Nanobody substitutions against a Bacillus cereus group phosphatase domain protein

The target was the tyrosine specific protein phosphatases domain-containing protein from the Bacillus cereus group.

Target sequence: MELIILSQEQAIHFRPVKGNKTVLIRIHDPNEIVKTPVFEELFDDIVHLTFHDVVPKEYLPSNIKYFELSHADRVISFVNDYIDAHTIVIHCHAGISRSPALAIGIAWIIKNDYLQNKILESGKYIPNPHVLNVMAEALGVRETKKNIISKYREVEVDLDKQDIEIEF

Starting nanobody sequence: EVQLVESGGGLVQAGGSLRLSCVASGINIELFLMAWYRQPPGNERDWVATIHDRRTLYADSVKGRFTVSRDNAKNTLYLQMNSLEPEDTATYYCWDDYNKIWGQGTLVTVSS

A model of the two together, with the target as the first chain:
Amino acid sequence: MELIILSQEQAIHFRPVKGNKTVLIRIHDPNEIVKTPVFEELFDDIVHLTFHDVVPKEYLPSNIKYFELSHADRVISFVNDYIDAHTIVIHCHAGISRSPALAIGIAWIIKNDYLQNKILESGKYIPNPHVLNVMAEALGVRETKKNIISKYREVEVDLDKQDIEIEF
Amino acid sequence: EVQLVESGGGLVQAGGSLRLSCVASGINIELFLMAWYRQPPGNERDWVATIHDRRTLYADSVKGRFTVSRDNAKNTLYLQMNSLEPEDTATYYCWDDYNKIWGQGTLVTVSS
Repeated sequence: MELIILSQEQAIHFRPVKGNKTVLIRIHDPNEIVKTPVFEELFDDIVHLTFHDVVPKEYLPSNIKYFELSHADRVISFVNDYIDAHTIVIHCHAGISRSPALAIGIAWIIKNDYLQNKILESGKYIPNPHVLNVMAEALGVRETKKNIISKYREVEVDLDKQDIEIEF
Repeated sequence: EVQLVESGGGLVQAGGSLRLSCVASGINIELFLMAWYRQPPGNERDWVATIHDRRTLYADSVKGRFTVSRDNAKNTLYLQMNSLEPEDTATYYCWDDYNKIWGQGTLVTVSS
């Protein structure tokens, strides 16, 4: 399985390789006008996630949509349905924060440390640490992945309540 | 309304230094991904540097010479440019990734 991390502009123009089962994970900002990929029909499936590129902080605006366990569960289900895919393409707007973090999370789903390390060692990305933390929690690997998560530092959020209360 | 205003550009000799500023209003830049881009004369805009939370990332062509930083109290993004080369000549733009907004740009000219 190959993981391809793209910006939104790159993903819009990406052409899947003929004969390679290829699925697409799209990360959108809230209220984004979603553009259709030029080669949309060539993807075997497409899933859409919507959340802001933020790390939880004491003073976030109330309209921020976080990456949540429900998003993580959708990604886990999608990847498991397509475990036989040759290629998973993941994009966000810039292709450097949310999508690399989710790609690392996918490497954890498929238990592939090579793909994880290829992303981490590339020097191309600043993975969103909140996305990493929520994926690790959803997969029960928070303790084994804590050194990776702490490298990108973030404020922990209590996800057991499913309500987000930010204490000052 | 969100505004980004770049300043600090000018003419500098090769090997010199400049510090660019981007003053933001209508957004708290501490919370969001901010970046510097540049547009060389007659060319496309190229990514230069990004800051998000405590993390920074640089284009290979500027790594070790340029430093992105911010002053949260002044809501200002900085680009410290050292060891400037003629190839660094461009209009430099501040980018707000949350609102998808550019500044007006500031021109840097590096003479040999």

All structures and binding outcomes described here were predicted by computer, and none was measured in an experiment.

The first mutant put glycine in place of Arg55 in the nanobody's CDR2 (numbering is sequential along each chain). The arginine had rested against the target's Ile126 and Tyr152. The result was a large predicted loss, and the nanobody could no longer be placed reliably on the target. Glycine probably gave up useful packing and loosened the loop.

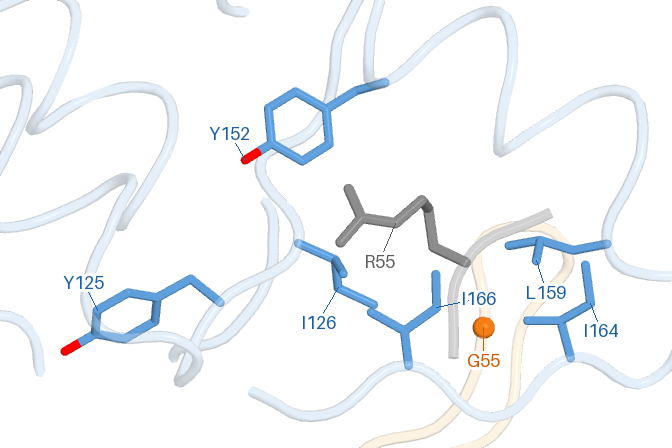
Glycine in place of Arg55 near target Ile126 and Tyr152, with the old side chain in gray, the new residue in orange and the target in blue. The close-ups each come from a single predicted structure, whose polar contacts are dashed; the text goes by what most predictions agree on, which may be fewer bonds.

Tyrosine in place of Arg55 offered the same target residues, Ile126 and Tyr152, an aromatic ring. It was predicted to diminish binding, and no dependable binding mode emerged. Bulk alone apparently could not replace arginine, perhaps because the long, rigid tyrosine fitted poorly.

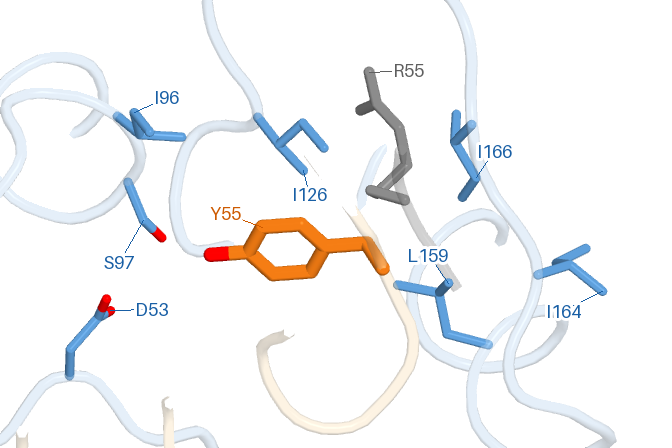
Tyrosine in place of Arg55, with target Ile96, Ser97 and Ile126.

The next mutant combined glycine in place of Arg54 in CDR2 with arginine in place of Asp97 in CDR3. Arg54 had only grazed the target's Arg153, while Asp97 had hydrogen-bonded to the target's His93 and sat near the like-charged target Asp53. Together they brought a large predicted loss and left the complex uncertain. Arginine might have been too long for the space beside His93, or glycine too flexible for CDR2, but the effects could not be separated.

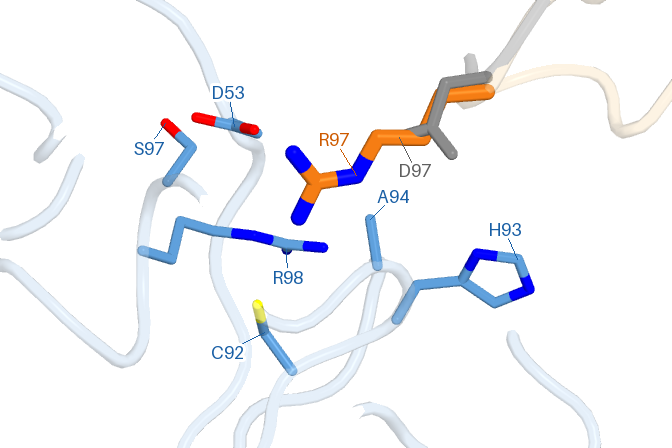
Arginine in place of Asp97, overlaid on the parent's pose beside target Asp53, His93 and Arg98.

Phenylalanine in place of the nanobody's His52 changed a CDR2 residue that had lain against the target's Asp53, hydrogen-bonding to its backbone and to target Ser97. This gave a large predicted gain and became the parent sequence. The nanobody shifted, and the new ring packed against target Asp53, Val54, Ser97 and Ile126. The nanobody's Leu31, Phe32 and Asp53 gained contacts with the target's Lys57, Leu60 and Val55, respectively, although its Asp97 lost the bond to His93. This partly nonpolar site seemed to reward a hydrophobic ring more than histidine's hydrogen bonds.

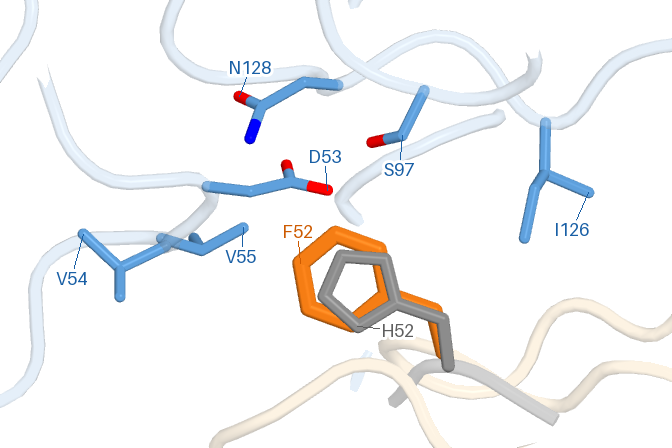
Phenylalanine in place of His52, among target Asp53, Val54, Ser97 and Ile126.

Tryptophan in place of Tyr58 altered a CDR2 position with no lasting contact with the target. A predicted loss followed. The tryptophan made no steady contact either, while nanobody Phe32 picked up target Pro61 and nanobody Asp53 let go of target Val55. These small changes did not clearly explain the result.

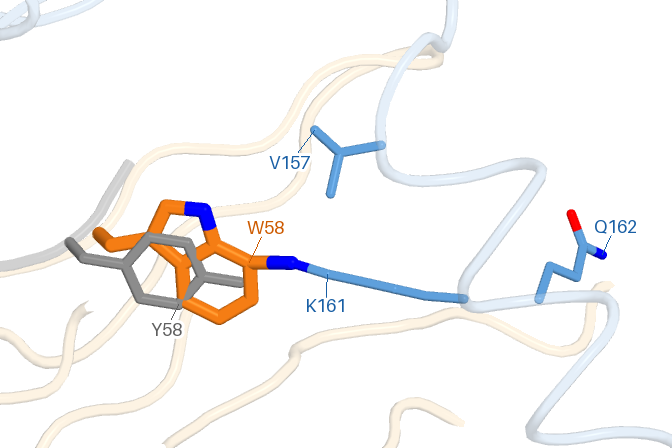
Tryptophan in place of Tyr58, with target Val157, Lys161 and Gln162.

In CDR1, methionine went in place of Leu31, which had leaned on the target's Lys57 and Leu60. The substitution was predicted to diminish binding sharply, leaving no trustworthy arrangement of the two proteins. Both side chains are hydrophobic, so leucine's compact, branched shape may have been what mattered.

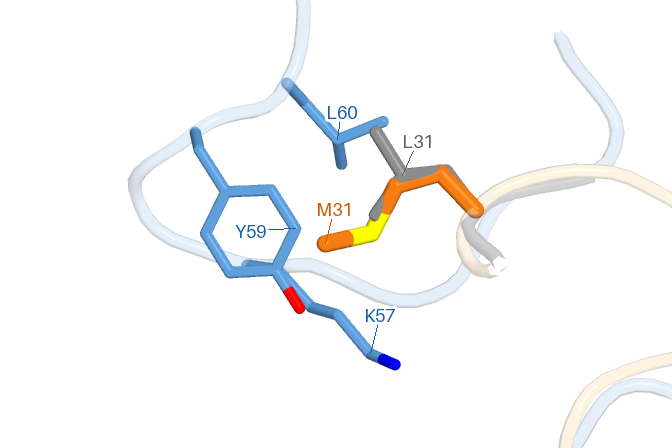
Methionine in place of Leu31, overlaid on the parent's pose near target Lys57, Tyr59 and Leu60.

Lysine in place of Phe52 put a positive charge where the ring had touched the target's Asp53, Val54, Ser97 and Ile126. The predicted loss was large. Lysine formed a salt bridge with target Asp53, hydrogen-bonded to Ser97 and still reached Ile126, but it missed Val54. Elsewhere, the nanobody lost Glu30's salt bridge to target Lys57, along with packing against target Ile96 and Val55. Pairing charges apparently could not make up for the ring's broad nonpolar surface.

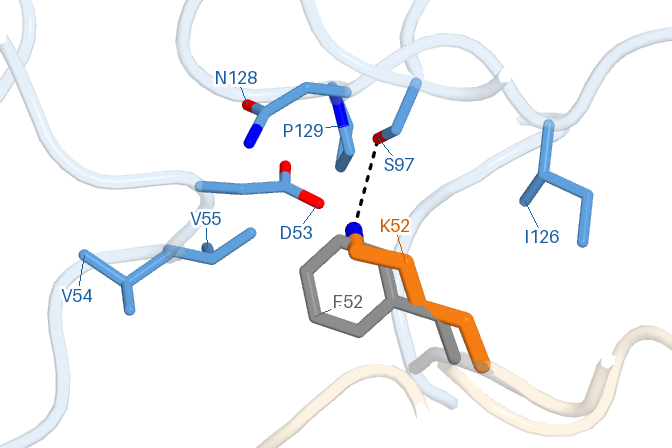
Lysine in place of Phe52, among target Asp53, Val54, Ser97 and Ile126.

Glutamate in place of Asp97 lengthened the CDR3 acid that sat close to the target's negatively charged Asp53. It was predicted to boost binding and joined Phe52 in the parent sequence. Glu97 both hydrogen-bonded to the target's His93 and packed against it, although CDR2 lost contacts with target Val55 and Lys151. The extra methylene probably let the carboxylate reach the histidine while easing the repulsion.

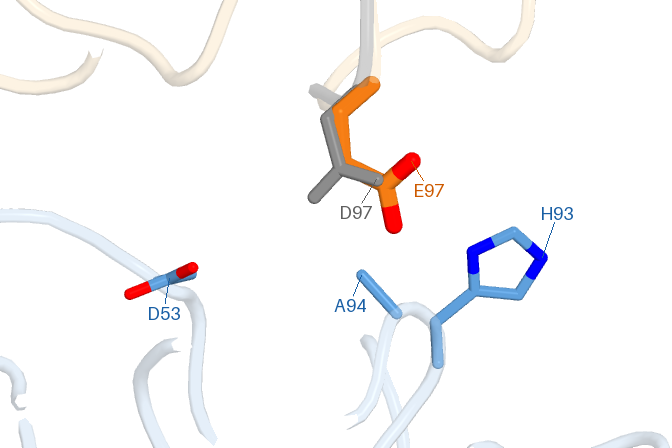
Glutamate in place of Asp97, beside target Asp53, His93 and Ala94.

Another mutant paired leucine in place of Phe52 with tryptophan in place of Arg55. The phenylalanine had covered the target patch around Asp53 and Val54, and the arginine had met target Ile126 and Tyr152. The pair produced a large predicted loss, with no reliable placement of the nanobody. Leucine may have underfilled one site or tryptophan crowded the other, but neither was tried alone.

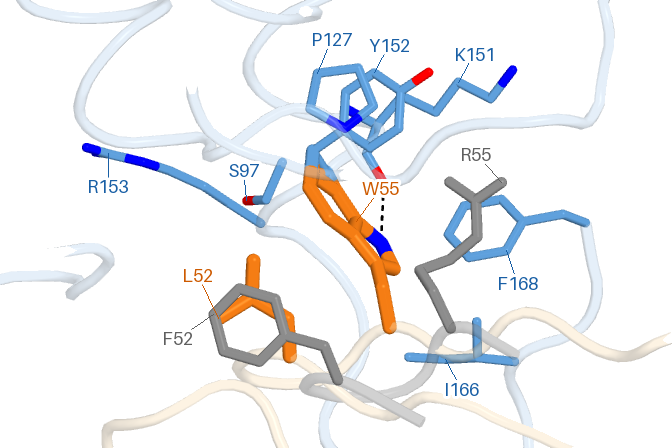
Tryptophan in place of Arg55, made with leucine in place of Phe52, shown with target Ser97, Lys151 and Tyr152.

Glutamate in place of the nanobody's Asp53 extended a CDR2 side chain that by now rested on the target's Val155. Predicted binding was essentially unchanged, and the parent sequence stayed as it was. Glu53 reached target Val55 and formed a salt bridge with Lys57, which may simply have traded one contact for others of similar worth.

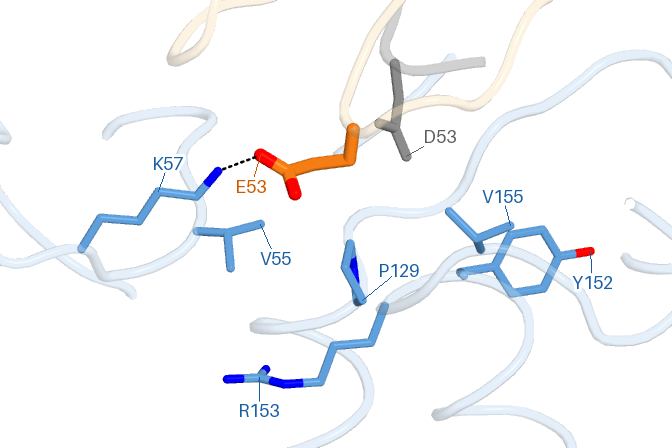
Glutamate in place of the nanobody's Asp53, with target Val55, Lys57 and Val155.

Isoleucine in place of Asn28 made a CDR1 position hydrophobic where it had just brushed the target's Tyr59. This made little difference to predicted binding and was not kept. Isoleucine touched Tyr59 just as lightly, suggesting that the position was too peripheral to matter much.

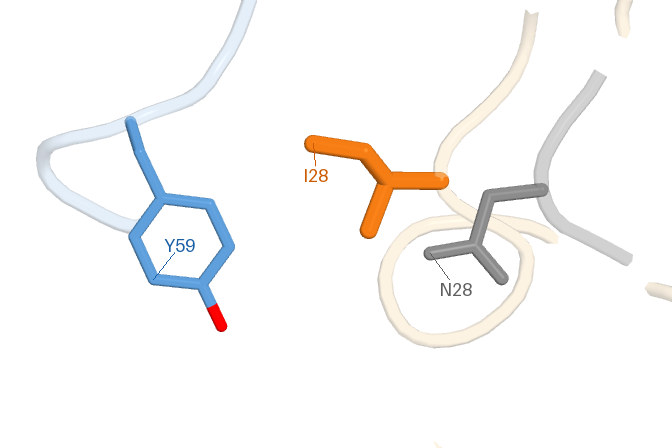
Isoleucine in place of Asn28, near target Tyr59.

Glutamate in place of the nanobody's Asp53 then returned, accompanied by asparagine in place of Arg54. Both old residues had touched the target's Val155, and Arg54 had also packed against target Glu154 and formed a salt bridge with it. The outcome was a predicted gain, and both substitutions entered the parent sequence. Glu53 again met target Val55 and Lys57, while Asn54 only skimmed Val155. Since Glu53 alone had been neutral, the gain seemed to need Asn54, by itself or in combination. The contacts did not explain why giving up a salt bridge helped.

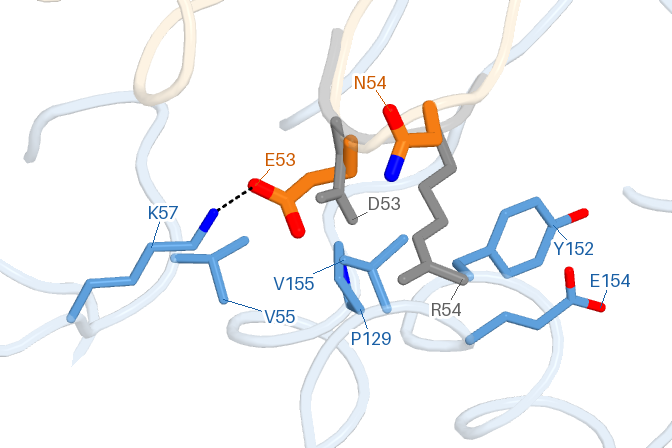
Glutamate in place of Asp53 and asparagine in place of Arg54, with target Val55, Lys57, Glu154 and Val155.

Next came arginine in place of Leu33 in CDR1, together with tryptophan in place of Asn54. Leu33 had made glancing contact with the target's Asp53 and Ser97, and Asn54 with its Val155. The combination was predicted to diminish binding greatly, and the model could not settle on a complex. Light contact need not mean spare room, and either larger side chain could have crowded the interface.

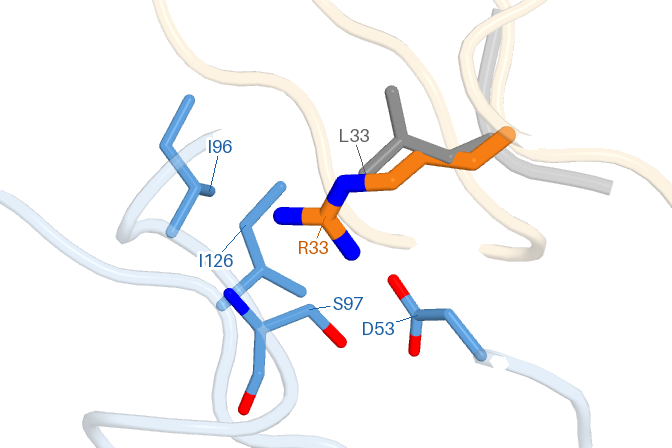
Arginine in place of Leu33, overlaid on the parent's pose near target Asp53, Ile96 and Ser97.

Aspartate in place of Leu57 introduced a charge where CDR2 had nestled against the target's Lys124, Tyr125 and Ile126. A large predicted loss resulted, with no credible docked structure. Despite the nearby lysine, this stretch probably acted as a nonpolar surface, a poor match for a short acid that prefers to stay hydrated.

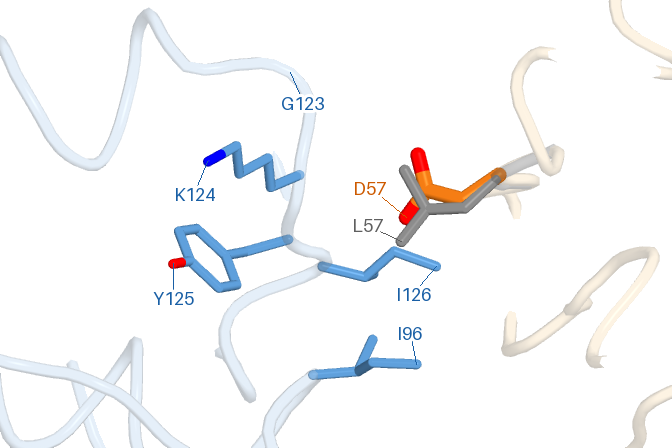
Aspartate in place of Leu57, overlaid on the parent's pose beside target Lys124, Tyr125 and Ile126.

In CDR3, histidine went in place of Lys100, which had formed a salt bridge with the target's Asp29 and lain against its His93. The mutant showed a large predicted loss. Histidine touched both residues, but a hydrogen bond replaced the salt bridge. The nanobody also shifted, bringing its Arg55 onto target Ile166 and its Trp95 onto target His93. A mostly neutral histidine was probably a weak substitute for lysine's full charge.

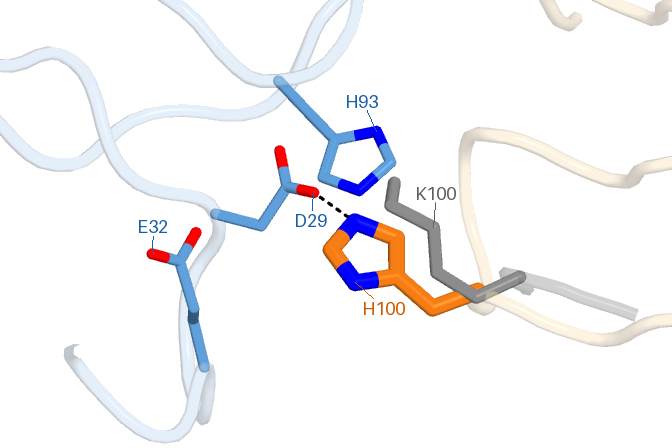
Histidine in place of Lys100, with target Asp29, Glu32 and His93.

Serine in place of Glu97 shortened the side chain that had packed against the target's His93 and hydrogen-bonded to it. This was predicted to diminish binding. Serine lost both interactions and only grazed target Asp29, so it was likely too short for the job. The nanobody's Trp95 gained contact with His93 and its Arg55 bonded to the backbone of target Lys151, but its Glu53 came near the like-charged target Glu154.

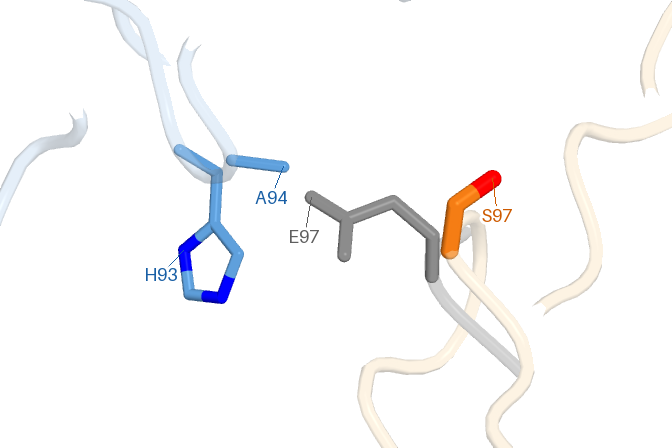
Serine in place of Glu97, beside target His93 and Ala94.

Histidine in place of Arg55 changed a residue that now lay on the target's Ile126, close to the positive charge of target Lys151. Predicted binding held about level, and the parent sequence kept arginine. Histidine packed against Ile126 and Tyr152 and hydrogen-bonded to the Lys151 backbone, while nanobody Asn54 met target Glu154. The nanobody's Glu30 and Glu53 also ended up near that acid, and the repulsion may have offset the new contacts.

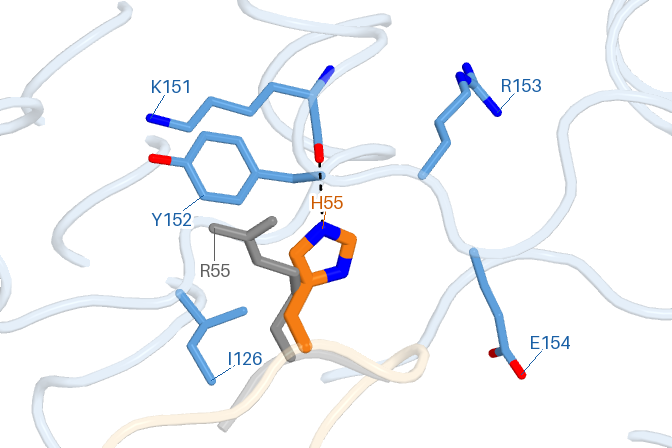
Histidine in place of Arg55, with target Ile126, Lys151, Tyr152 and Glu154.

The best design overall carried phenylalanine in place of His52, glutamate in place of Asp53, asparagine in place of Arg54 and glutamate in place of Asp97. It showed a large predicted gain over the starting nanobody, and its interface was modelled with confidence.

Final nanobody sequence: EVQLVESGGGLVQAGGSLRLSCVASGINIELFLMAWYRQPPGNERDWVATIFENRTLYADSVKGRFTVSRDNAKNTLYLQMNSLEPEDTATYYCWDEYNKIWGQGTLVTVSS

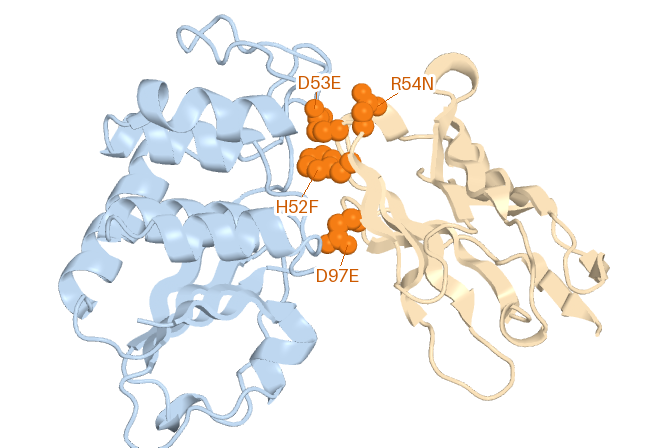
The whole final complex, with the target in pale blue, the nanobody in pale orange and the side chains that differ from the start as orange spheres.

For this target, the predictions favored well-fitted hydrophobic side chains in CDR1 and CDR2. The clearest case was Phe52, an aromatic ring against the target's Asp53 and Val54. The nanobody's Leu57 covered target Lys124 to Ile126, its Leu31 met target Tyr59 and Leu60, and its Phe32 lay on target Val54, Leu60 and Pro61. Position 55 accepted arginine or histidine against target Ile126, and Glu53, bridging to target Lys57, was favored when paired with Asn54.

In CDR3, the predictions favored charged side chains with enough reach: glutamate at 97 for the target's His93 and lysine at 100 for its Asp29. The nanobody's Tyr98, never varied, added packing against target His52 and Ile64. The predictions argued against lysine at 52, aspartate at 57, methionine at 31, glycine or tyrosine at 55, tryptophan at 58, serine at 97 and histidine at 100. A new salt bridge alone did not ensure a predicted gain, least of all when it came at the cost of nonpolar packing.